Client: Which surface of the target, 5-hydroxyisourate hydrolase, does this antibody Fv cover?

Consultant: A short helix, the loop after it, and the neighbouring strands. Every structure and outcome here is a computed prediction; no binding has been measured.

Client: The target is: MSQITSHVLDLSVGRPAAGVPLSLFKLDEIDQSKVTETIGRGVTNEDGRATDLVETNIVLKKGSYKLHFNLSSYFKGRGIKIFFPSADIIFVIEGTGEHYHIPLLLSPFGYSTYRGS

The starting Fv is: VH: EVQLQESGPSLVKPSQTLSLTCSVTGDSVTNAQLSWIRKFPGNKLEYMGYIGVNGDTDYHPSLKSRISITRDTSKNQYYLQLNSVTTEDTATYYCARGHLEYWGQGTSVTVSS VL: DIVLTQSPATLSVTPGDSVSLSCRASQSVGFNLHWYQQKSHESPRLLIKYASFSVSGIPSRFSGSGSGTDFTLSINSVETEDFGMYFCQQDDDDPWTFGGGTKLEIK

Consultant: Numbering runs sequentially along each chain. Binder residues carry VH or VL, and the others belong to the target. Each variant is compared with the incumbent, the best design so far.

Client: VL S52 hydrogen-bonds to R41, and VL D92 grazes K76. Would VL S52→P with VL D92→Q tighten or loosen the grip?

Consultant: Loosen it, by prediction, so neither stays. VL Q92 gains a backbone hydrogen bond to K76, but proline has no hydroxyl for R41, and VL Y50 also loses its bond there. That may outweigh the gain.

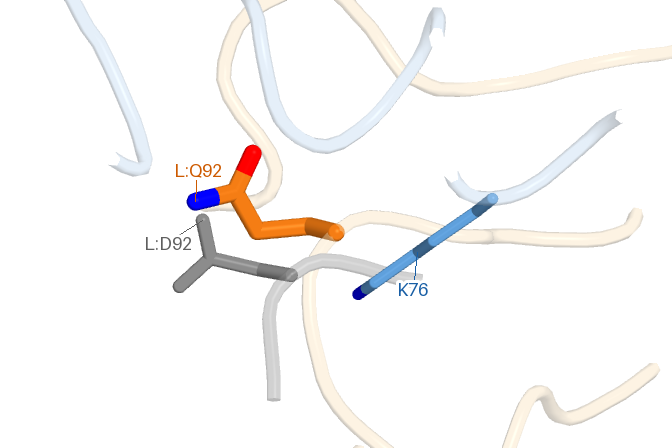
VL D92→Q beside target K76, with the old side chain gray, the new one orange and the target blue. Only one of the repeated predictions is pictured each time, with dashes for its possible hydrogen bonds; some don't hold up in repeat predictions, and the text doesn't count them.

Client: VH H99 lies against S73 and G77, bonding to the S73 backbone; VL F31 rests on R41. Rate VH H99→N with VL F31→Y as positive, negative or null for predicted affinity.

Consultant: Positive, most likely, and this becomes the incumbent. The smaller VH N99 keeps the S73 bond, while VL Y31 keeps a ring against R41. The contacts don't explain the gain or show which replacement earns it.

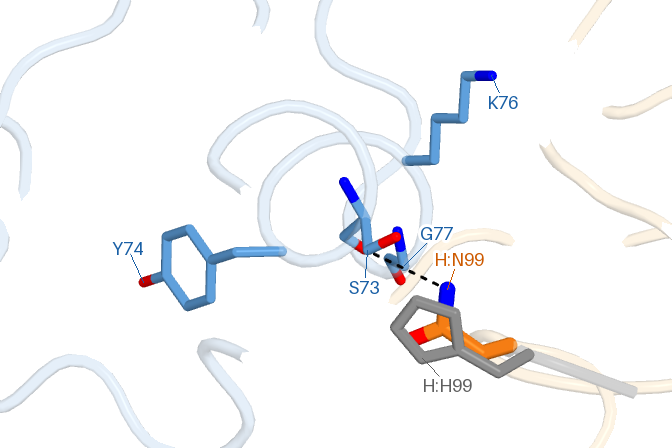
VH H99→N with target S73, Y74, K76 and G77.

Client: VH D58 has no steady contact. VL Y50 covers P21 and S73, its backbone bonding to R41. Would VH D58→G with VL Y50→L help or hurt?

Consultant: Hurt, the prediction says. Leucine keeps P21 and R41 but leaves S73, as does VL N32, which hydrogen-bonds to it in the incumbent. A ring may span this patch better, though the glycine could also matter.

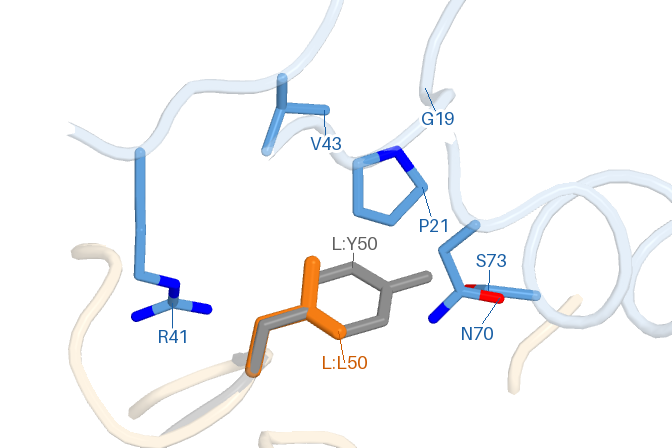
VL Y50→L among target G19, P21, R41, V43, N70 and S73.

Client: VH G98 just brushes G77. Does VH G98→E improve recognition?

Consultant: No, predicted recognition worsens. Glutamate finds no new partner, and VL D92 loses a backbone bond the incumbent makes to K76. A charged side chain probably fits poorly this near the helix.

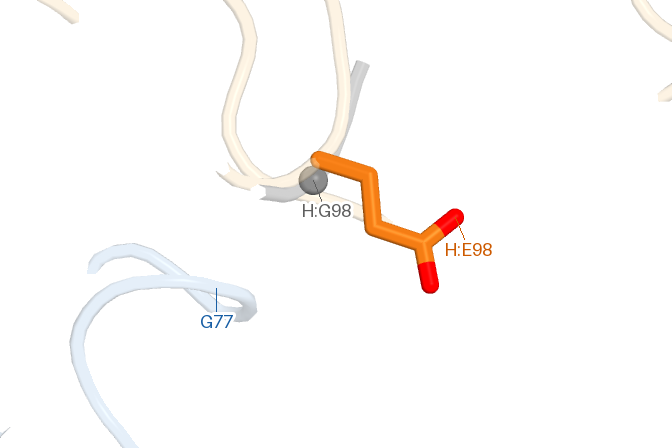
VH G98→E beside target G77.

Client: VL Y31 rests on R41, and VL Y50 touches P21, S73 and R41. Rate VL Y31→I with VL Y50→F: helps, hurts or neutral?

Consultant: Hurts, as modelled. Isoleucine leaves R41 and only skims P21 and N70. Phenylalanine still covers P21 and S73, but the backbone bond to R41 goes, along with the bonds from VL S52 to R41 and VL N32 to S73. Disturbing the cluster around R41 is a plausible cause.

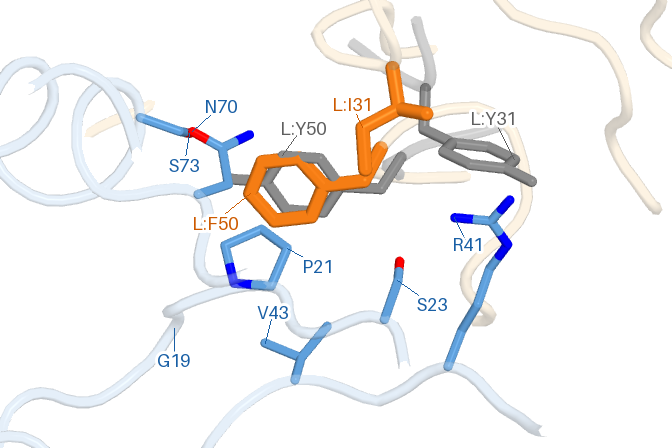
VL Y50→F and VL Y31→I near target P21, R41, N70 and S73.

Client: VH G52 lightly touches R78 and G79, and VL D94 grazes K76. Would VH G52→S with VL D94→E tighten or loosen the grip?

Consultant: It is expected to loosen. VH S52 settles against G79 and VL Y50 gains V43, while VL E94 only skims K81. The longer acid may be poorly placed for K76, but the contacts give no clear explanation.

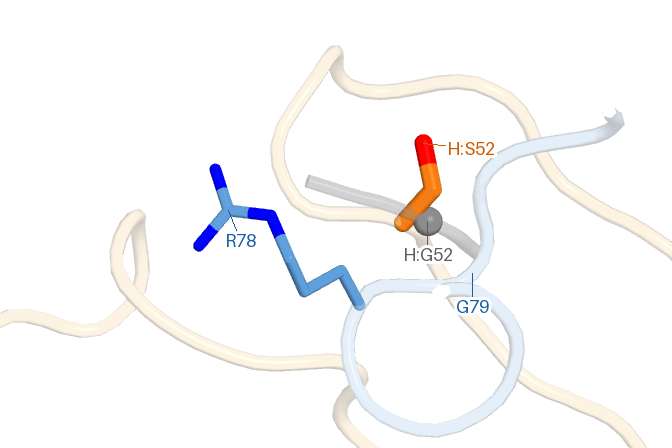
VH G52→S beside target R78 and G79.

Client: VH A32 brushes G77 and R78. VH Q33 lies along G77 to G79, bonding to the K76 and G77 backbones. How do VH A32→D and VH Q33→R rate for affinity?

Consultant: Null, most likely, by prediction, so the incumbent stands. Arginine reproduces glutamine's contacts, aspartate forms no salt bridge with R78, and VL N32 loses its bond to N70.

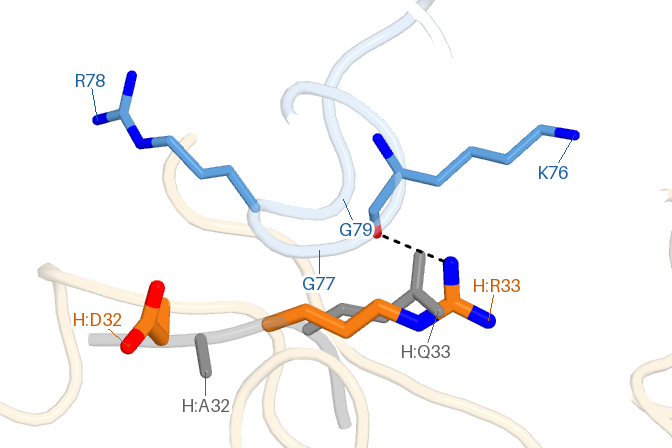
VH Q33→R and VH A32→D along target K76, G77, R78 and G79.

Client: VH G52 sits lightly by R78 and G79, and VH G98 by G77. Would VH G52→L with VH G98→W help or hurt?

Consultant: Hurt badly, in the prediction. No reliable binding arrangement emerges. Bulk replacing glycine could crowd the helix and loop, though either replacement might be responsible.

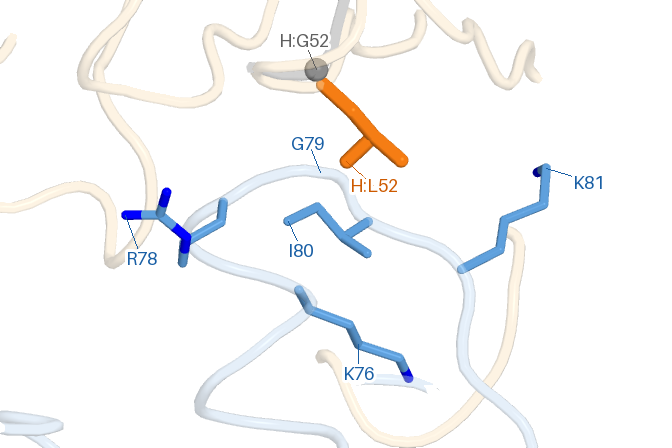
VH G52→L laid onto the earlier design's pose, near target K76 and R78 to K81.

Client: Back to VL Y31, against R41. Does VL Y31→Q alone improve recognition?

Consultant: No, modelled recognition worsens. Glutamine hardly reaches R41, and VL Y50 takes over from VL N32 in bonding to S73. With isoleucine also leaving R41, I infer that the flat, charged end of this arginine favors an aromatic face.

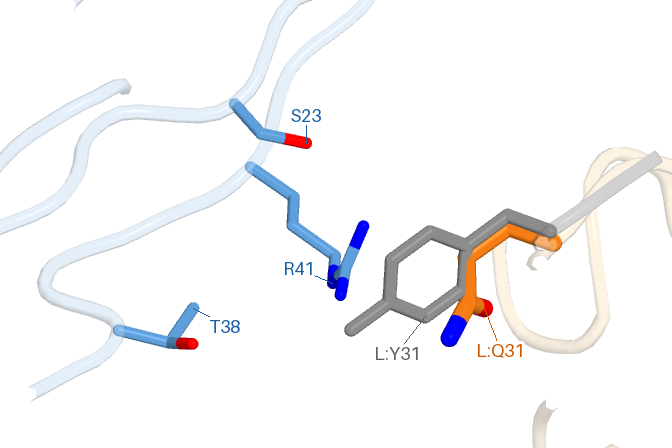
VL Y31→Q with target S23, T38 and R41.

Client: VL S52 hydrogen-bonds to R41. Is VL S52→Y helpful, harmful or neutral?

Consultant: Harmful, by prediction. Tyrosine makes no lasting contact. VL F53 gains P21, but VL Y31 and VL Y50 lose their hold on R41, and VL N32 its bond to S73. Like the proline result, this suggests that a small hydroxyl side chain suits the spot.

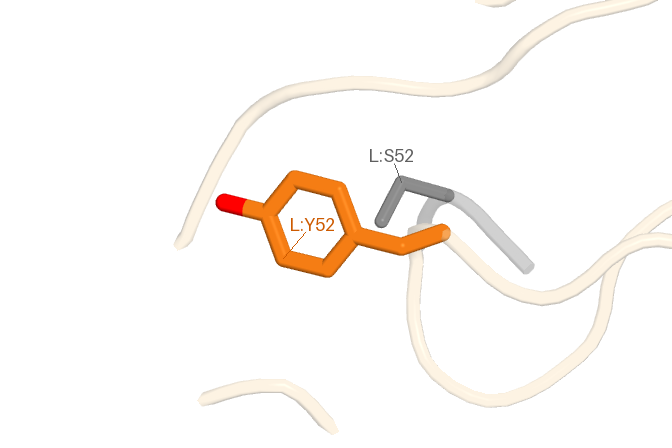
VL S52→Y, with the old binder laid onto the new pose and no target residue close enough to draw.

Client: VH Y50 lies against G79, and VH G98 brushes G77. Would VH Y50→P with VH G98→D tighten or loosen the grip?

Consultant: Loosen it greatly, the model suggests, leaving no dependable pose. Proline removes the ring and may distort its strand, while aspartate puts an acid where glutamate already fared poorly.

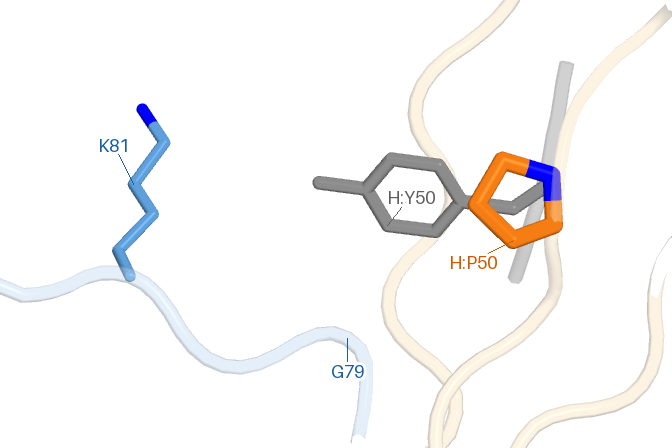
VH Y50→P near target G79 and K81.

Client: VH N54 grazes I80, and VL D94 grazes K76. Rate VH N54→W with VL D94→L for affinity.

Consultant: Strongly negative, as computed. Tryptophan does lie against I80 and P108, and VH N99 gains a bond to the G77 backbone, but leucine loses touch with the target. Removing an acid near K76 may be costly, although the contacts hardly explain so large a drop.

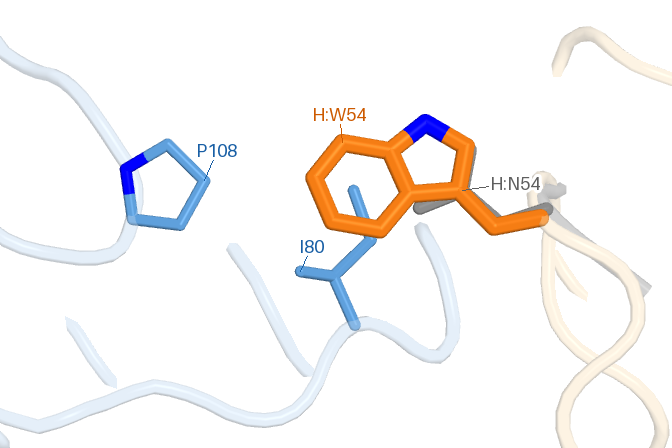
VH N54→W with target I80 and P108.

Client: VH Q33 follows the backbone from K76 to G79. VH V53 touches R78 and I80, with a backbone bond to R78. Would VH Q33→R with VH V53→A help or hurt?

Consultant: Help, by prediction, and both enter the incumbent. VH R33 adds a backbone bond to R78 and alanine keeps valine's contacts, though VL N32 lets go of N70. Perhaps the smaller residue lets the backbones settle together. The arginine brought no gain alongside VH A32→D, but neither replacement is tested alone.

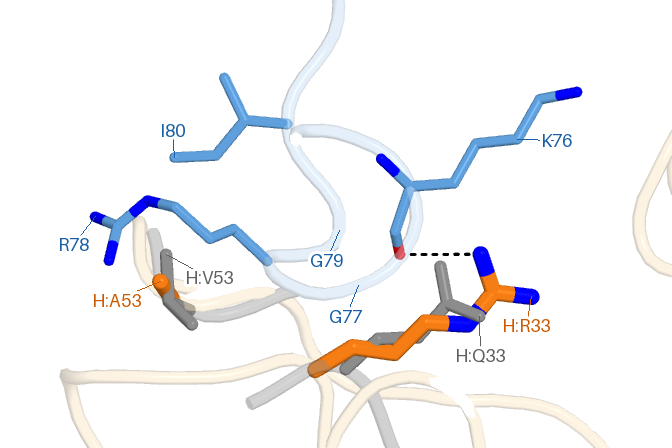
VH Q33→R and VH V53→A along target K76 to I80.

Client: VH Y50 rests on G79, and VL F53 covers R41, G42 and V43. Does VH Y50→I with VL F53→L improve recognition?

Consultant: No, predicted recognition is much worse, and the complex has no trustworthy arrangement. Each ring lies over a target glycine, a flat surface that branched side chains probably cover less well. Their separate costs are unknown.

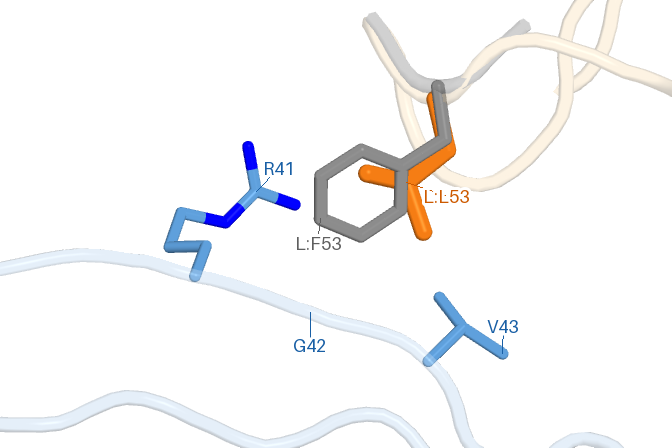
VL F53→L laid onto the earlier design's pose, by target R41, G42 and V43.

Client: VH A32 brushes G77 and R78. Does VH A32→G help, hurt or do neither?

Consultant: Neither, as modelled, so alanine stays. Glycine touches the same residues just as faintly, although VH R33 loses its backbone bond to R78. This side chain seems to contribute little.

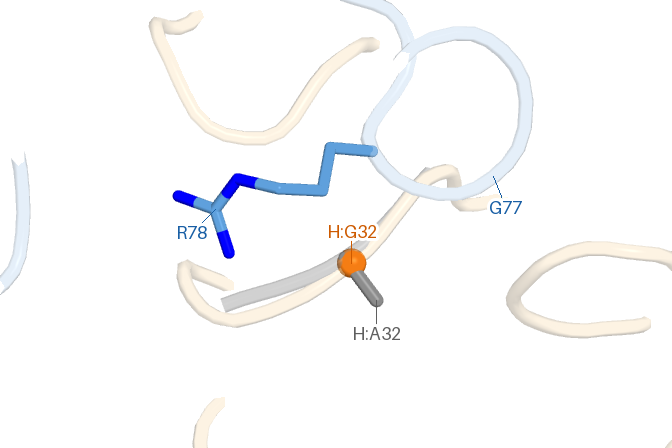
VH A32→G beside target G77 and R78.

Client: VH Y50 lies on G79, and the VL D91 backbone bonds to K76. Would VH Y50→R with VL D91→N tighten or loosen the grip?

Consultant: Loosen it sharply, by prediction; no convincing pose remains. Adding positive charge and removing negative charge probably suits this lysine-bearing surface poorly. Every variant lacking VH Y50 fares badly, though each carries another replacement.

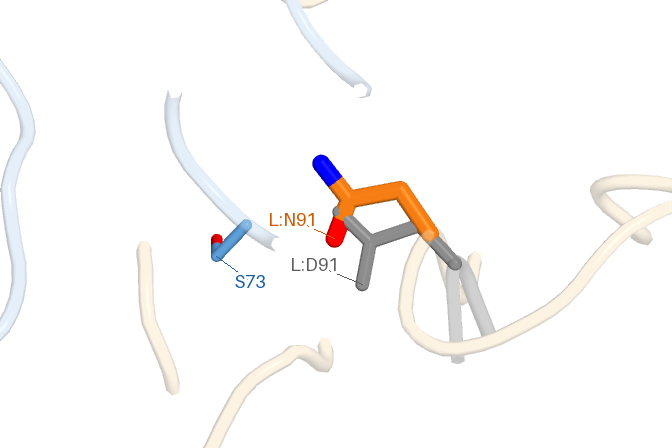
VL D91→N near target S73.

Client: VH G52 lightly touches R78 and G79. Rate VH G52→D as positive, negative or null for affinity.

Consultant: Positive, most likely, in the prediction, and it is kept. Aspartate lies against G79 and forms a salt bridge with K81. VH D56 also meets K81, and VH A53 gains a backbone bond to G79, while VH R33 gives up its bonds to K76 and R78. Charge pairing likely explains the gain, since neither serine nor leucine could offer it.

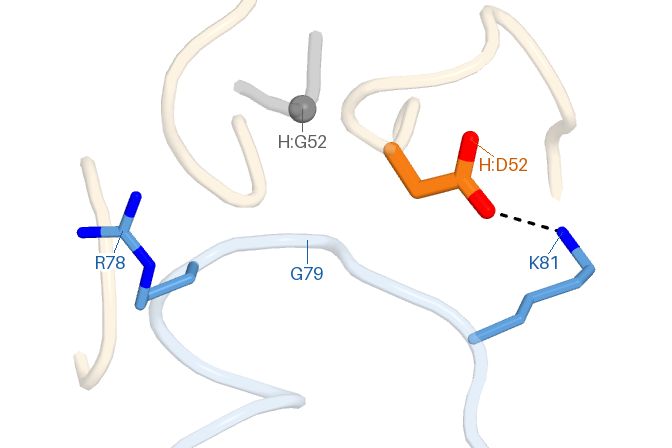
VH G52→D with target R78, G79 and K81.

Client: Which design is best overall?

Consultant: That one, with VH Q33→R, VH G52→D, VH V53→A, VH H99→N and VL F31→Y. It is predicted to bind far better than the start, with a confidently modelled interface.

Its sequence is: VH: EVQLQESGPSLVKPSQTLSLTCSVTGDSVTNARLSWIRKFPGNKLEYMGYIDANGDTDYHPSLKSRISITRDTSKNQYYLQLNSVTTEDTATYYCARGNLEYWGQGTSVTVSS VL: DIVLTQSPATLSVTPGDSVSLSCRASQSVGYNLHWYQQKSHESPRLLIKYASFSVSGIPSRFSGSGSGTDFTLSINSVETEDFGMYFCQQDDDDPWTFGGGTKLEIK

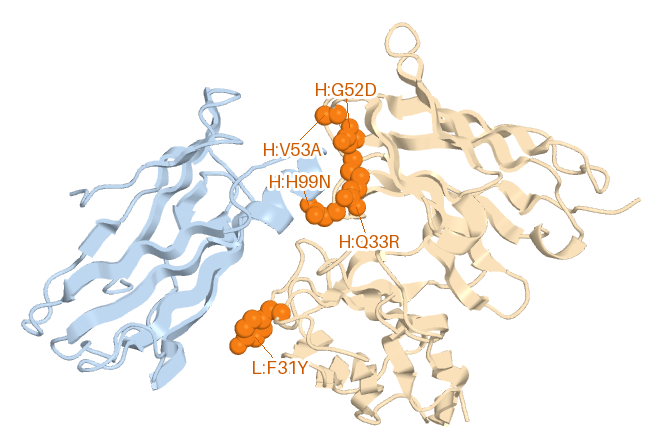
The whole final complex, with the target pale blue, the binder pale orange and side chains that differ from the start as orange spheres.

Client: What does this target want from a binder?

Consultant: The predictions favor short acids facing its lysines: VH D52 and VH D56 at K81, and VL D94 at K76, which VL W96 also lies against. Along the helix and loop, they favor backbone pairing, from VH R33 to G77 and the small VH A53 to G79. Compact amides supply further hydrogen bonds, VH N99 to S73 and VL N32 to N70 and S73.

On the strands, they favor aromatics: VL Y31 against R41, VL Y50 over P21 and S73, and VL F53 across R41 to V43, with the small VL S52 bonding to R41.

They argue against acids or bulk at VH G98, and against trading away those rings or that serine. On evidence from paired replacements only, they also discourage replacing VH Y50, putting large hydrophobic residues at VH 52 or VH 54, and removing the acids near K76.